Design review of a minibinder against a Caballeronia Roadblock/LAMTOR2 domain-containing protein

The binder covers a surface made mostly of beta strands, with loops and part of a helix at its margins, on a Roadblock/LAMTOR2 domain-containing protein from Caballeronia. Aromatic and small nonpolar residues lie there among polar and charged ones.

The target sequence, which may be one domain of the protein: MTINSEVASEPQESPPESLRTLAAHLERALDAGRNVVLMRRDAESFSVCLGNPENEDDKLKSLGTLTASTVNEILESTRAGANRLSVGDEEYRFFRSFTQIDNVGAVVFAPA

The starting design, a helical minibinder of 90 residues: PSEEEILEIIRKAFKKADEFFKKNPNLAKKFADAAMDIFKKLKLSRETLEKILDLGNRLFLHFGPDMSEEFKKYYIKVLKFLKKEVEEAN

Predicted structure:
């Protein structure tokens, strides 16, 4: 007798690389007491930064870049406002908001 | 249609709007001024203003690189106005 897998609802799928990347940056942000800030660099890329853009004394620290494709996947897999993200055995809670910083489009992921 | 197809349609619409306002630079300012005036007169709730601002910032994230400097200038001016209105709403 073959058991049909229809009954088992798939959990939140294994996280794609984009969400694993976000989780790694959220870990760094938590360790530093900061937020993850993705700032548009150009049509194809974003800078990944740590910082708190509301605090003028908290300079944004660049961690590298992400392709626009990766950032778009993150945005499709997250919601504006409160989020819960599961990666492996860890759950990450954060608040996602859109803004502009220095007249550049940005998205902020603030650990909750 | 796929999300990629929808975004491309929106990108083309923004490109056409940008080309229009390049040819008609005074209209970009007038449109922005009118939009800000309308938002103020409607006395929208904080929740509604927050949704409009979020959408406006999201669209800027995606399509800002395609905007001319003149179009971008007035787009950002409207976004900053909306942020101020959110802060002043109850």
């Amino acid at each position: 007798m073959t058991i049909n897998s229809e009954v088992a609802s798939e959990p939140q799928e294994s996280p794609p690389e984009s969400l694993r990347t976000l989780a790694a940056h959220l870990e760094r942000a938590l360790d530093a007491g900061r937020n993850v800030v993705l700032m548009r660099r150009d049509a194809e890329s974003f800078s990944v930064c740590l910082g708190n853009p509301e605090n003028e004394d908290d300079k944004l620290k660049s961690l590298g870049t992400l392709t626009a494709s990766t950032v778009n996947e993150i945005l499709e897999s997250t919601r504006a406002g409160a989020n819960r993200l599961s990666v492996g055995d860890e759950e990450y809670r954060f608040f996602r908001s859109f803004t502009q910083i220095d007249n550049v489009g940005a998205v902020v992921f603030a650990p909750a | 249609p796929s999300e990629e197809e929808i975004l491309e349609i929106i990108r083309k619409a923004f490109k056409k709007a940008d080309e229009f306002f390049k040819k008609n630079p005074n209209l970009a300012k007038k449109f922005a001024d009118a939009a800000m005036d309308i938002f103020k007169k409607l006395k929208l709730s904080r929740e509604t203003l927050e949704k409009i601002l979020d959408l406006g910032n999201r669209l800027f994230l995606h399509f800002g690189p395609d905007m001319s400097e003149e179009f971008k200038k007035y787009y950002i001016k409207v976004l900053k106005f909306l942020k101020k209105e959110v802060e002043e709403a109850n």

At the start, the binder's third helix lies against the strands, meeting target residues R40, F46, F98, T99 and V104 to A106, while its fourth helix reaches the target's loop residue N103. Structures and outcomes alike are computed: a prediction, not an assay, decides each verdict. Every edit is to the binder, and each step is made on the best design so far and compared with it.

The first step, L61A, sends computed binding far down. The leucine, on the third helix, rests against target F46, F98, G105 and A106 and makes a backbone hydrogen bond to target R40. With alanine, the binder cannot be placed reliably, probably because a methyl group leaves too much of this nonpolar patch uncovered.

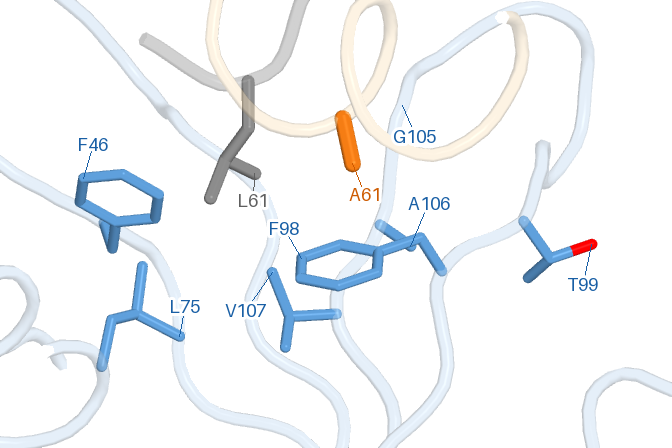
L61A is shown with the old side chain in gray, the new one in orange and target residues, including F46, F98 and A106, in blue. Here and below, any dashes link polar atoms that lie close in one sampled model; the discussion ignores those that don't recur across predictions.

With N57F/L61E, computed binding drops steeply. Binder N57, a turn from L61, hydrogen bonds to the backbone of target F98 and lies against F98 and T99. Phenylalanine cannot offer that side-chain bond, and glutamate brings a charge to the nonpolar patch. The predicted complex is uncertain, and either edit could be responsible.

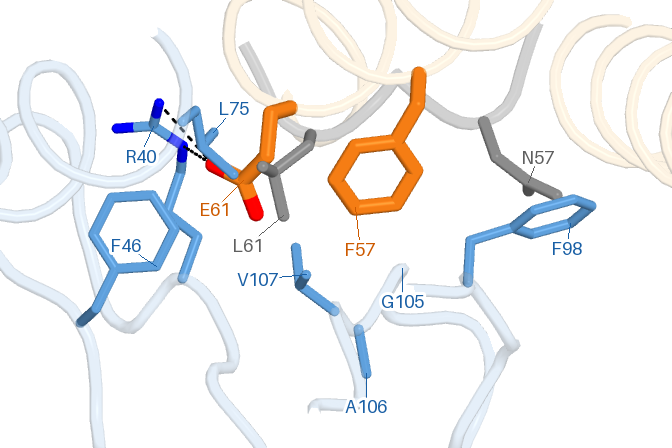
N57F/L61E is shown among target R40, F46, F98 and A106.

D54A leaves computed binding about the same. The aspartate, on the third helix, only grazes target A80 and F98, and alanine makes no lasting contact, so there seems little to lose at this stage. The edit is not kept.

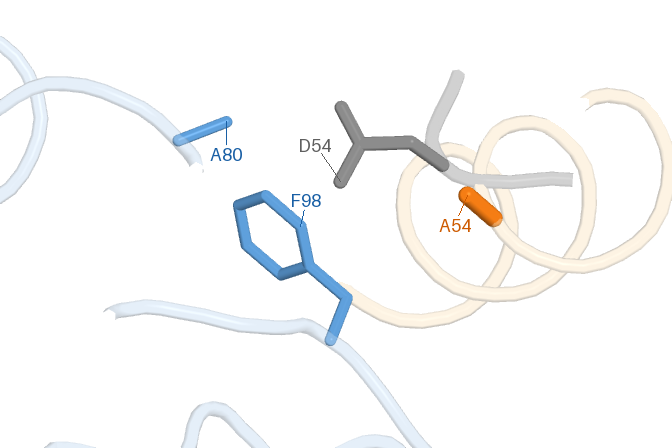
D54A appears beside target A80 and F98.

Computed binding goes down sharply with N57T. The asparagine's contacts with target F98 and T99 give way to a complex with no dependable arrangement. Threonine is polar, but it branches at the beta carbon, which tends to suit helices poorly and may crowd the target strand.

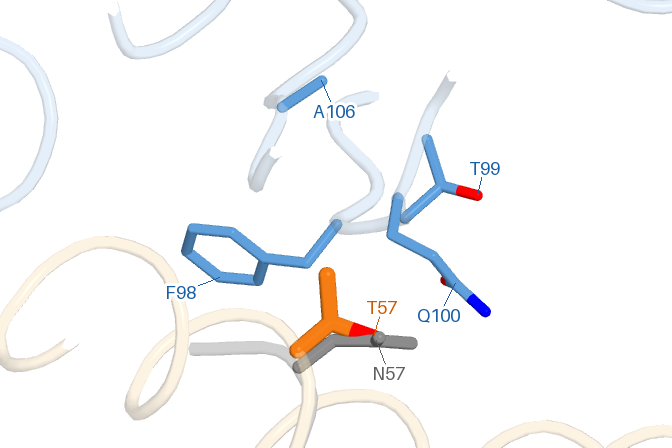
N57T is laid onto the earlier design's pose, near target F98, T99 and Q100.

L61Q/P65E brings a large fall in computed binding. Binder P65, further along the third helix, touches target R40 in the starting design. Glutamate could in principle pair with that arginine, but the variant's placement is too uncertain to tell. A polar glutamine on the patch around target F46 is a plausible cause, though the edits are not separated.

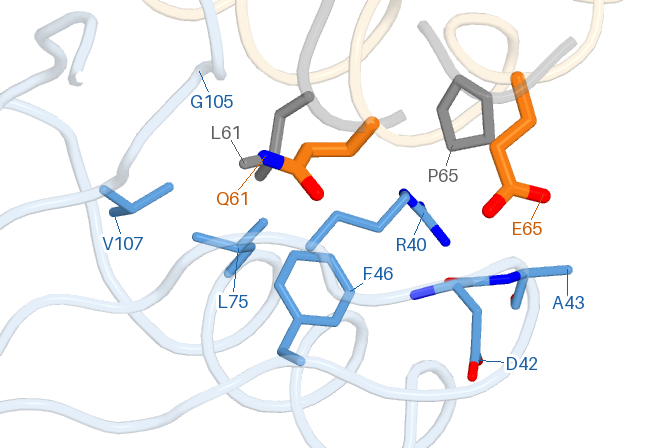
L61Q/P65E is shown with target R40, D42, A43 and F46.

Under L79K, computed binding goes far down. This leucine on the fourth helix only brushes target Q100, yet the lysine variant finds no reliable position on the target. So light a contact does not explain the loss; perhaps the leucine helps hold the binder's own helices together.

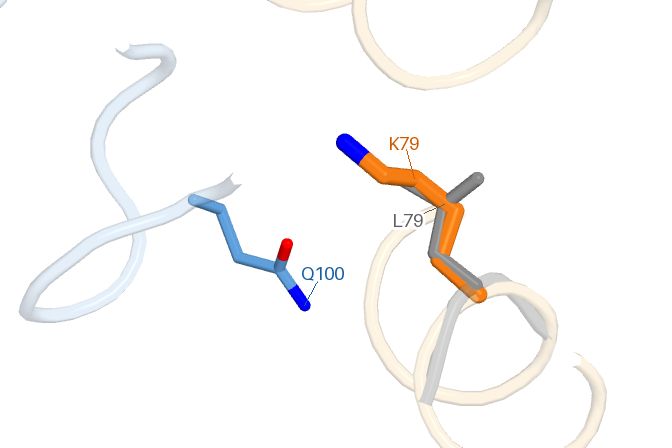
L79K is overlaid on the earlier design's pose, next to target Q100.

N57S holds computed binding roughly level. Serine still touches target F98 but gives up the hydrogen bond to its backbone and the contact with T99, while binder I76 gains a contact with target Q100. That bond therefore looks dispensable here, which suggests that threonine's difficulty is its shape. The design keeps asparagine.

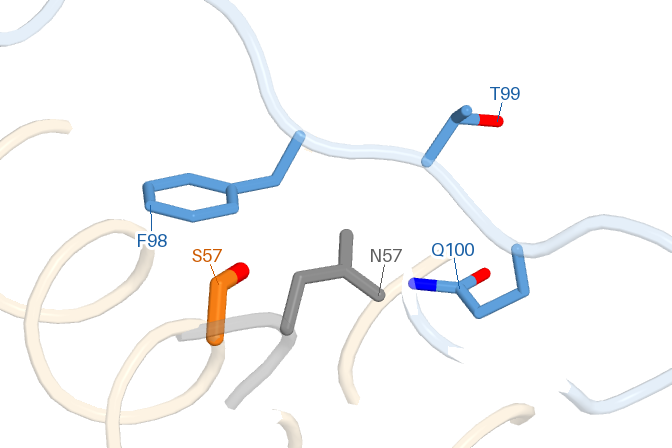
N57S is seen against target F98, T99 and Q100.

The step N57A/F60V lowers computed binding greatly. Binder F60, on the third helix, lies over target V104 and G105, and valine has much less reach, while alanine removes the polar group at position 57. No trustworthy complex emerges, and the loss cannot be assigned to either edit.

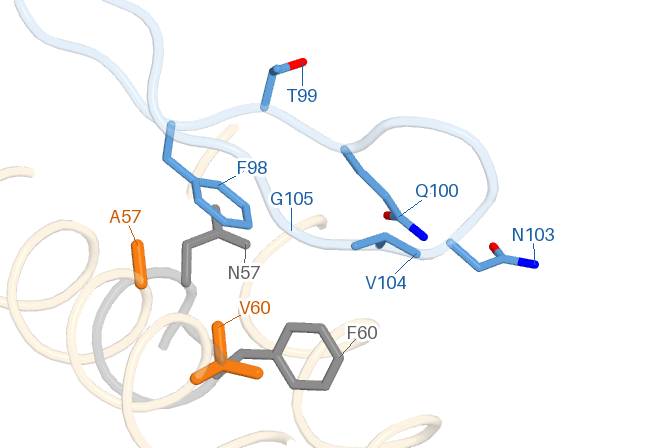
N57A/F60V is shown with target F98, T99, V104 and G105.

Computed binding goes down with N57S/L79R. The original residues meet target F98, T99 and, marginally, Q100, whereas the variant has no well-defined placement. Since serine alone makes little difference, arginine is the likelier cause. Along with the lysine result, this suggests that binder position 79 takes poorly to a long, positively charged side chain.

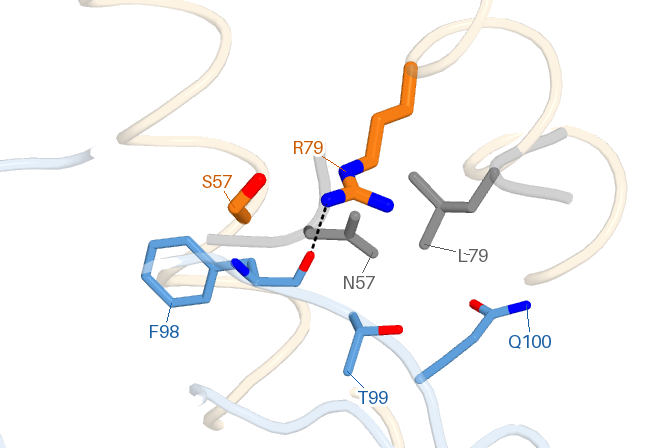
N57S/L79R appears near target F98, T99 and Q100.

L61D takes computed binding far down. The leucine's fit against target F46 and F98 is replaced by an uncertain complex. Aspartate is short and charged, so it would probably fill the patch poorly and be costly to shield from water.

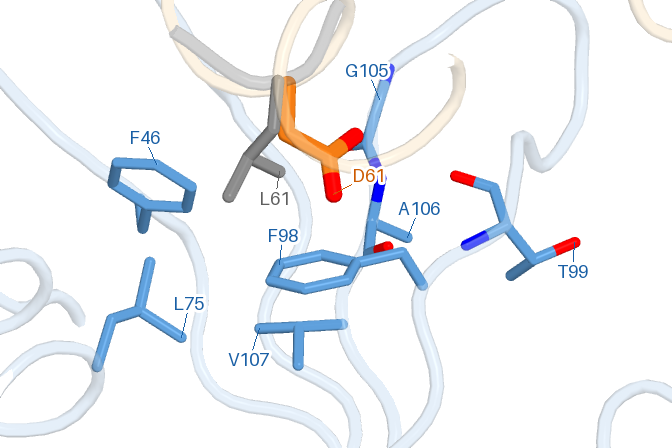
L61D is laid onto the earlier design's pose, among target F46, F98, A106 and V107.

With N57V, computed binding falls a long way. Valine has no polar group for the backbone of target F98, and the binder again lacks a reliable position. Because serine manages without that bond, the beta branch shared by valine and threonine is the more consistent explanation. The starting design is still the best design so far.

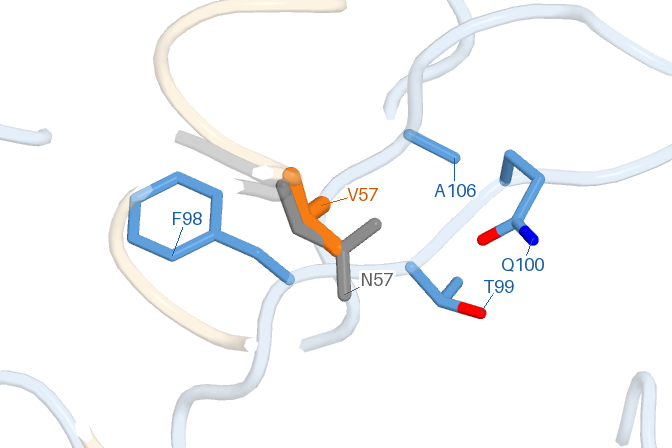
N57V is overlaid on the earlier design's pose, beside target F98, T99 and A106.

With P65L, computed binding goes up. Proline touches only target R40, while leucine also reaches D42 and A43, and binder D54 gains a hydrogen bond to the backbone of target F98. Leucine offers more surface and frees the backbone from proline's ring, and either may help the helix settle against the strands. The edit is carried forward.

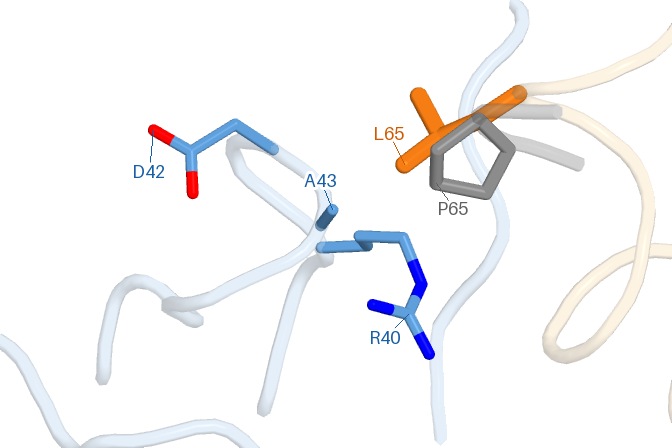
P65L is shown against target R40, D42 and A43.

L65A, made on this new design, sends computed binding sharply down. Alanine keeps no stable contact with target R40, D42 or A43, and the bond from binder D54 to target F98 disappears. The benefit of leucine thus seems to come from its side chain, beyond the mere removal of proline. L65 stays.

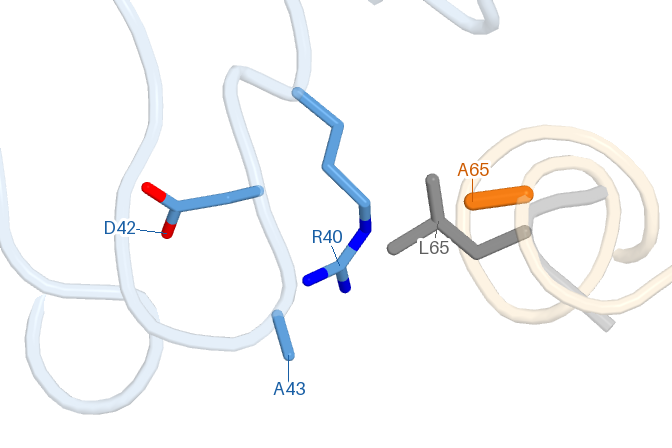
L65A appears beside target R40, D42 and A43.

Computed binding rises with S45K/F60Y. Binder position 45 is in a loop and has no lasting contact with the target as either serine or lysine. At position 60, the phenylalanine by now lies against target Q100, N103, V104 and G105. Tyrosine keeps these contacts and adds a hydrogen bond to the backbone of N103, presumably through its hydroxyl. That makes it the more visible candidate, but this step does not separate the edits, and both are kept.

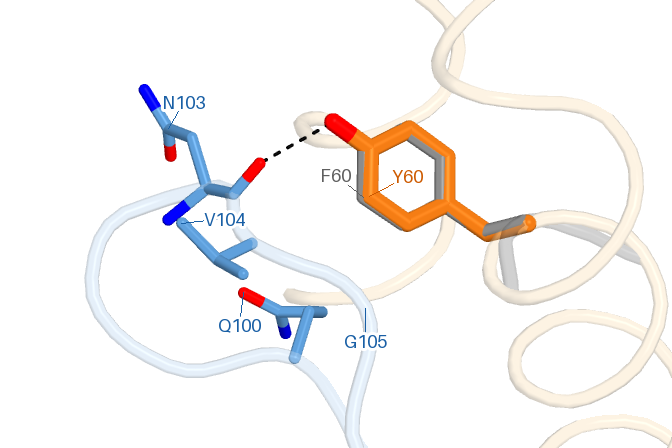
F60Y is shown with target Q100, N103, V104 and G105.

L61I brings computed binding far down. Isoleucine still meets target F46, F98, G105 and A106, but loses V107 and the backbone hydrogen bond to R40. Binder D54 also loses its bond to target F98, and binder Y60 its contact with Q100. Binder R58 is no longer near the like charge of target R96, but any relief is evidently outweighed. The two side chains are isomers, so the earlier branch point probably shifts how the helix sits. Leucine is retained.

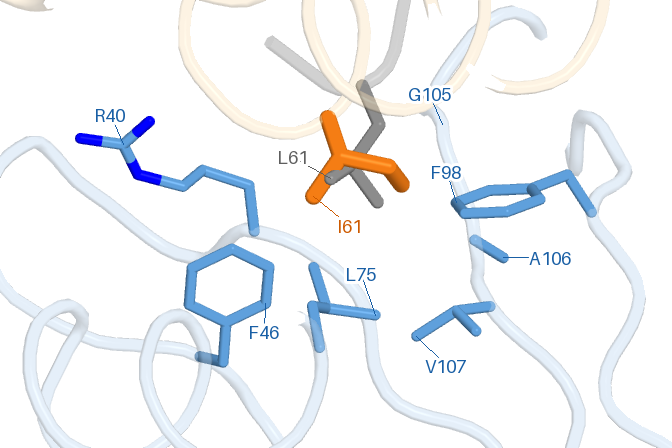
L61I is seen among target R40, F46, F98 and V107.

F20Q sends computed binding far up. Neither residue at this position on the first helix makes lasting contact with the target, so the contacts do not explain the gain. An effect on how the binder's own helices arrange themselves is possible but unproven. The edit joins the best design so far.

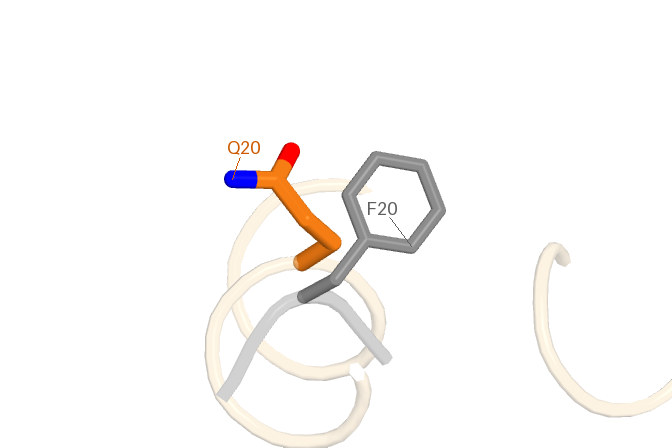
F20Q is shown with no target residue close enough to be drawn.

When L61I is made on the design carrying Q20, computed binding again goes steeply down. This time isoleucine keeps the leucine's partners, including the backbone bond to target R40. The losses lie along the helix: binder D54 and N57 both lose their hydrogen bonds to the backbone of target F98, and N57 parts from T99. The shape at position 61 appears to govern how its neighbours meet the strand, and leucine stays.

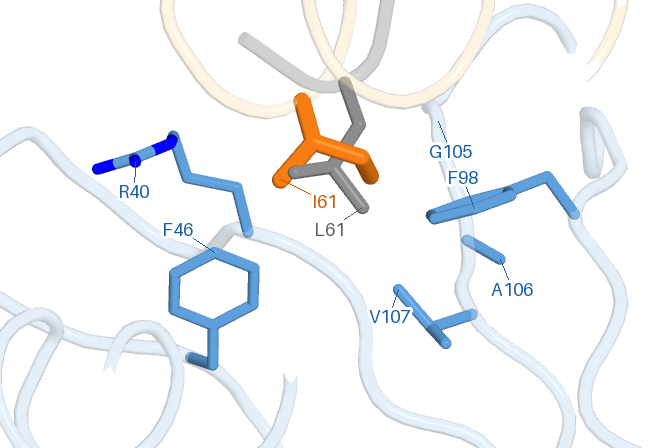
L61I appears with target R40, F46, F98, G105, A106 and V107.

Y60F moves computed binding down. The ring still lies against target Q100, N103, V104 and G105, but the hydrogen bond to the N103 backbone is gone. With binder K45 unchanged, this step isolates the hydroxyl and supports a contribution from tyrosine to the earlier paired gain. Y60 is kept.

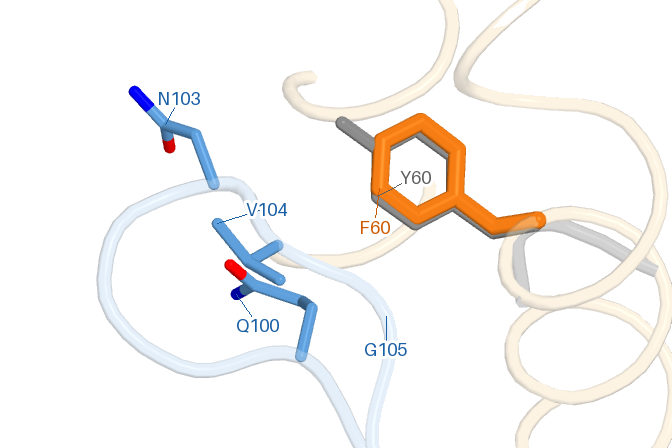
Y60F is shown beside target Q100, N103, V104 and G105.

The best design overall carries F20Q/S45K/F60Y/P65L, with a confidently predicted interface and computed binding far above that of the start. Its sequence is: PSEEEILEIIRKAFKKADEQFKKNPNLAKKFADAAMDIFKKLKLKRETLEKILDLGNRLYLHFGLDMSEEFKKYYIKVLKFLKKEVEEAN

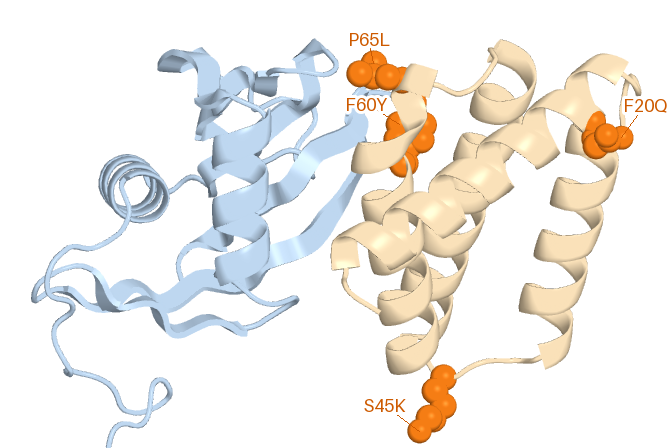
The whole final complex is shown with the target in pale blue, the binder in pale orange and the side chains that differ from the start as orange spheres.

On this target, the predictions favor a helix laid against the strands, joining nonpolar contact with hydrogen bonds to the target's backbone. Binder position 61 does best with leucine against target F46, F98 and G105 to V107; alanine, aspartate and even isoleucine lower computed binding greatly. Position 60 favors tyrosine, whose ring covers the stretch around target V104 and whose hydroxyl can reach the N103 backbone. Position 65 favors leucine over proline or alanine, with enough reach for target R40 and D42. Position 57 accepts asparagine or serine beside target F98, while beta-branched residues there are best avoided.

Around that centre, binder D54 bonds to the backbone of target F98, though its replacement is tested only before that bond forms. Binder I76 touches target N103 and binder K83 forms a salt bridge with target E54, both untested by edits. Away from the main contacts, the predictions favor glutamine over phenylalanine at binder position 20 and leucine over a positive charge at 79, while the separate worth of K45 remains unknown.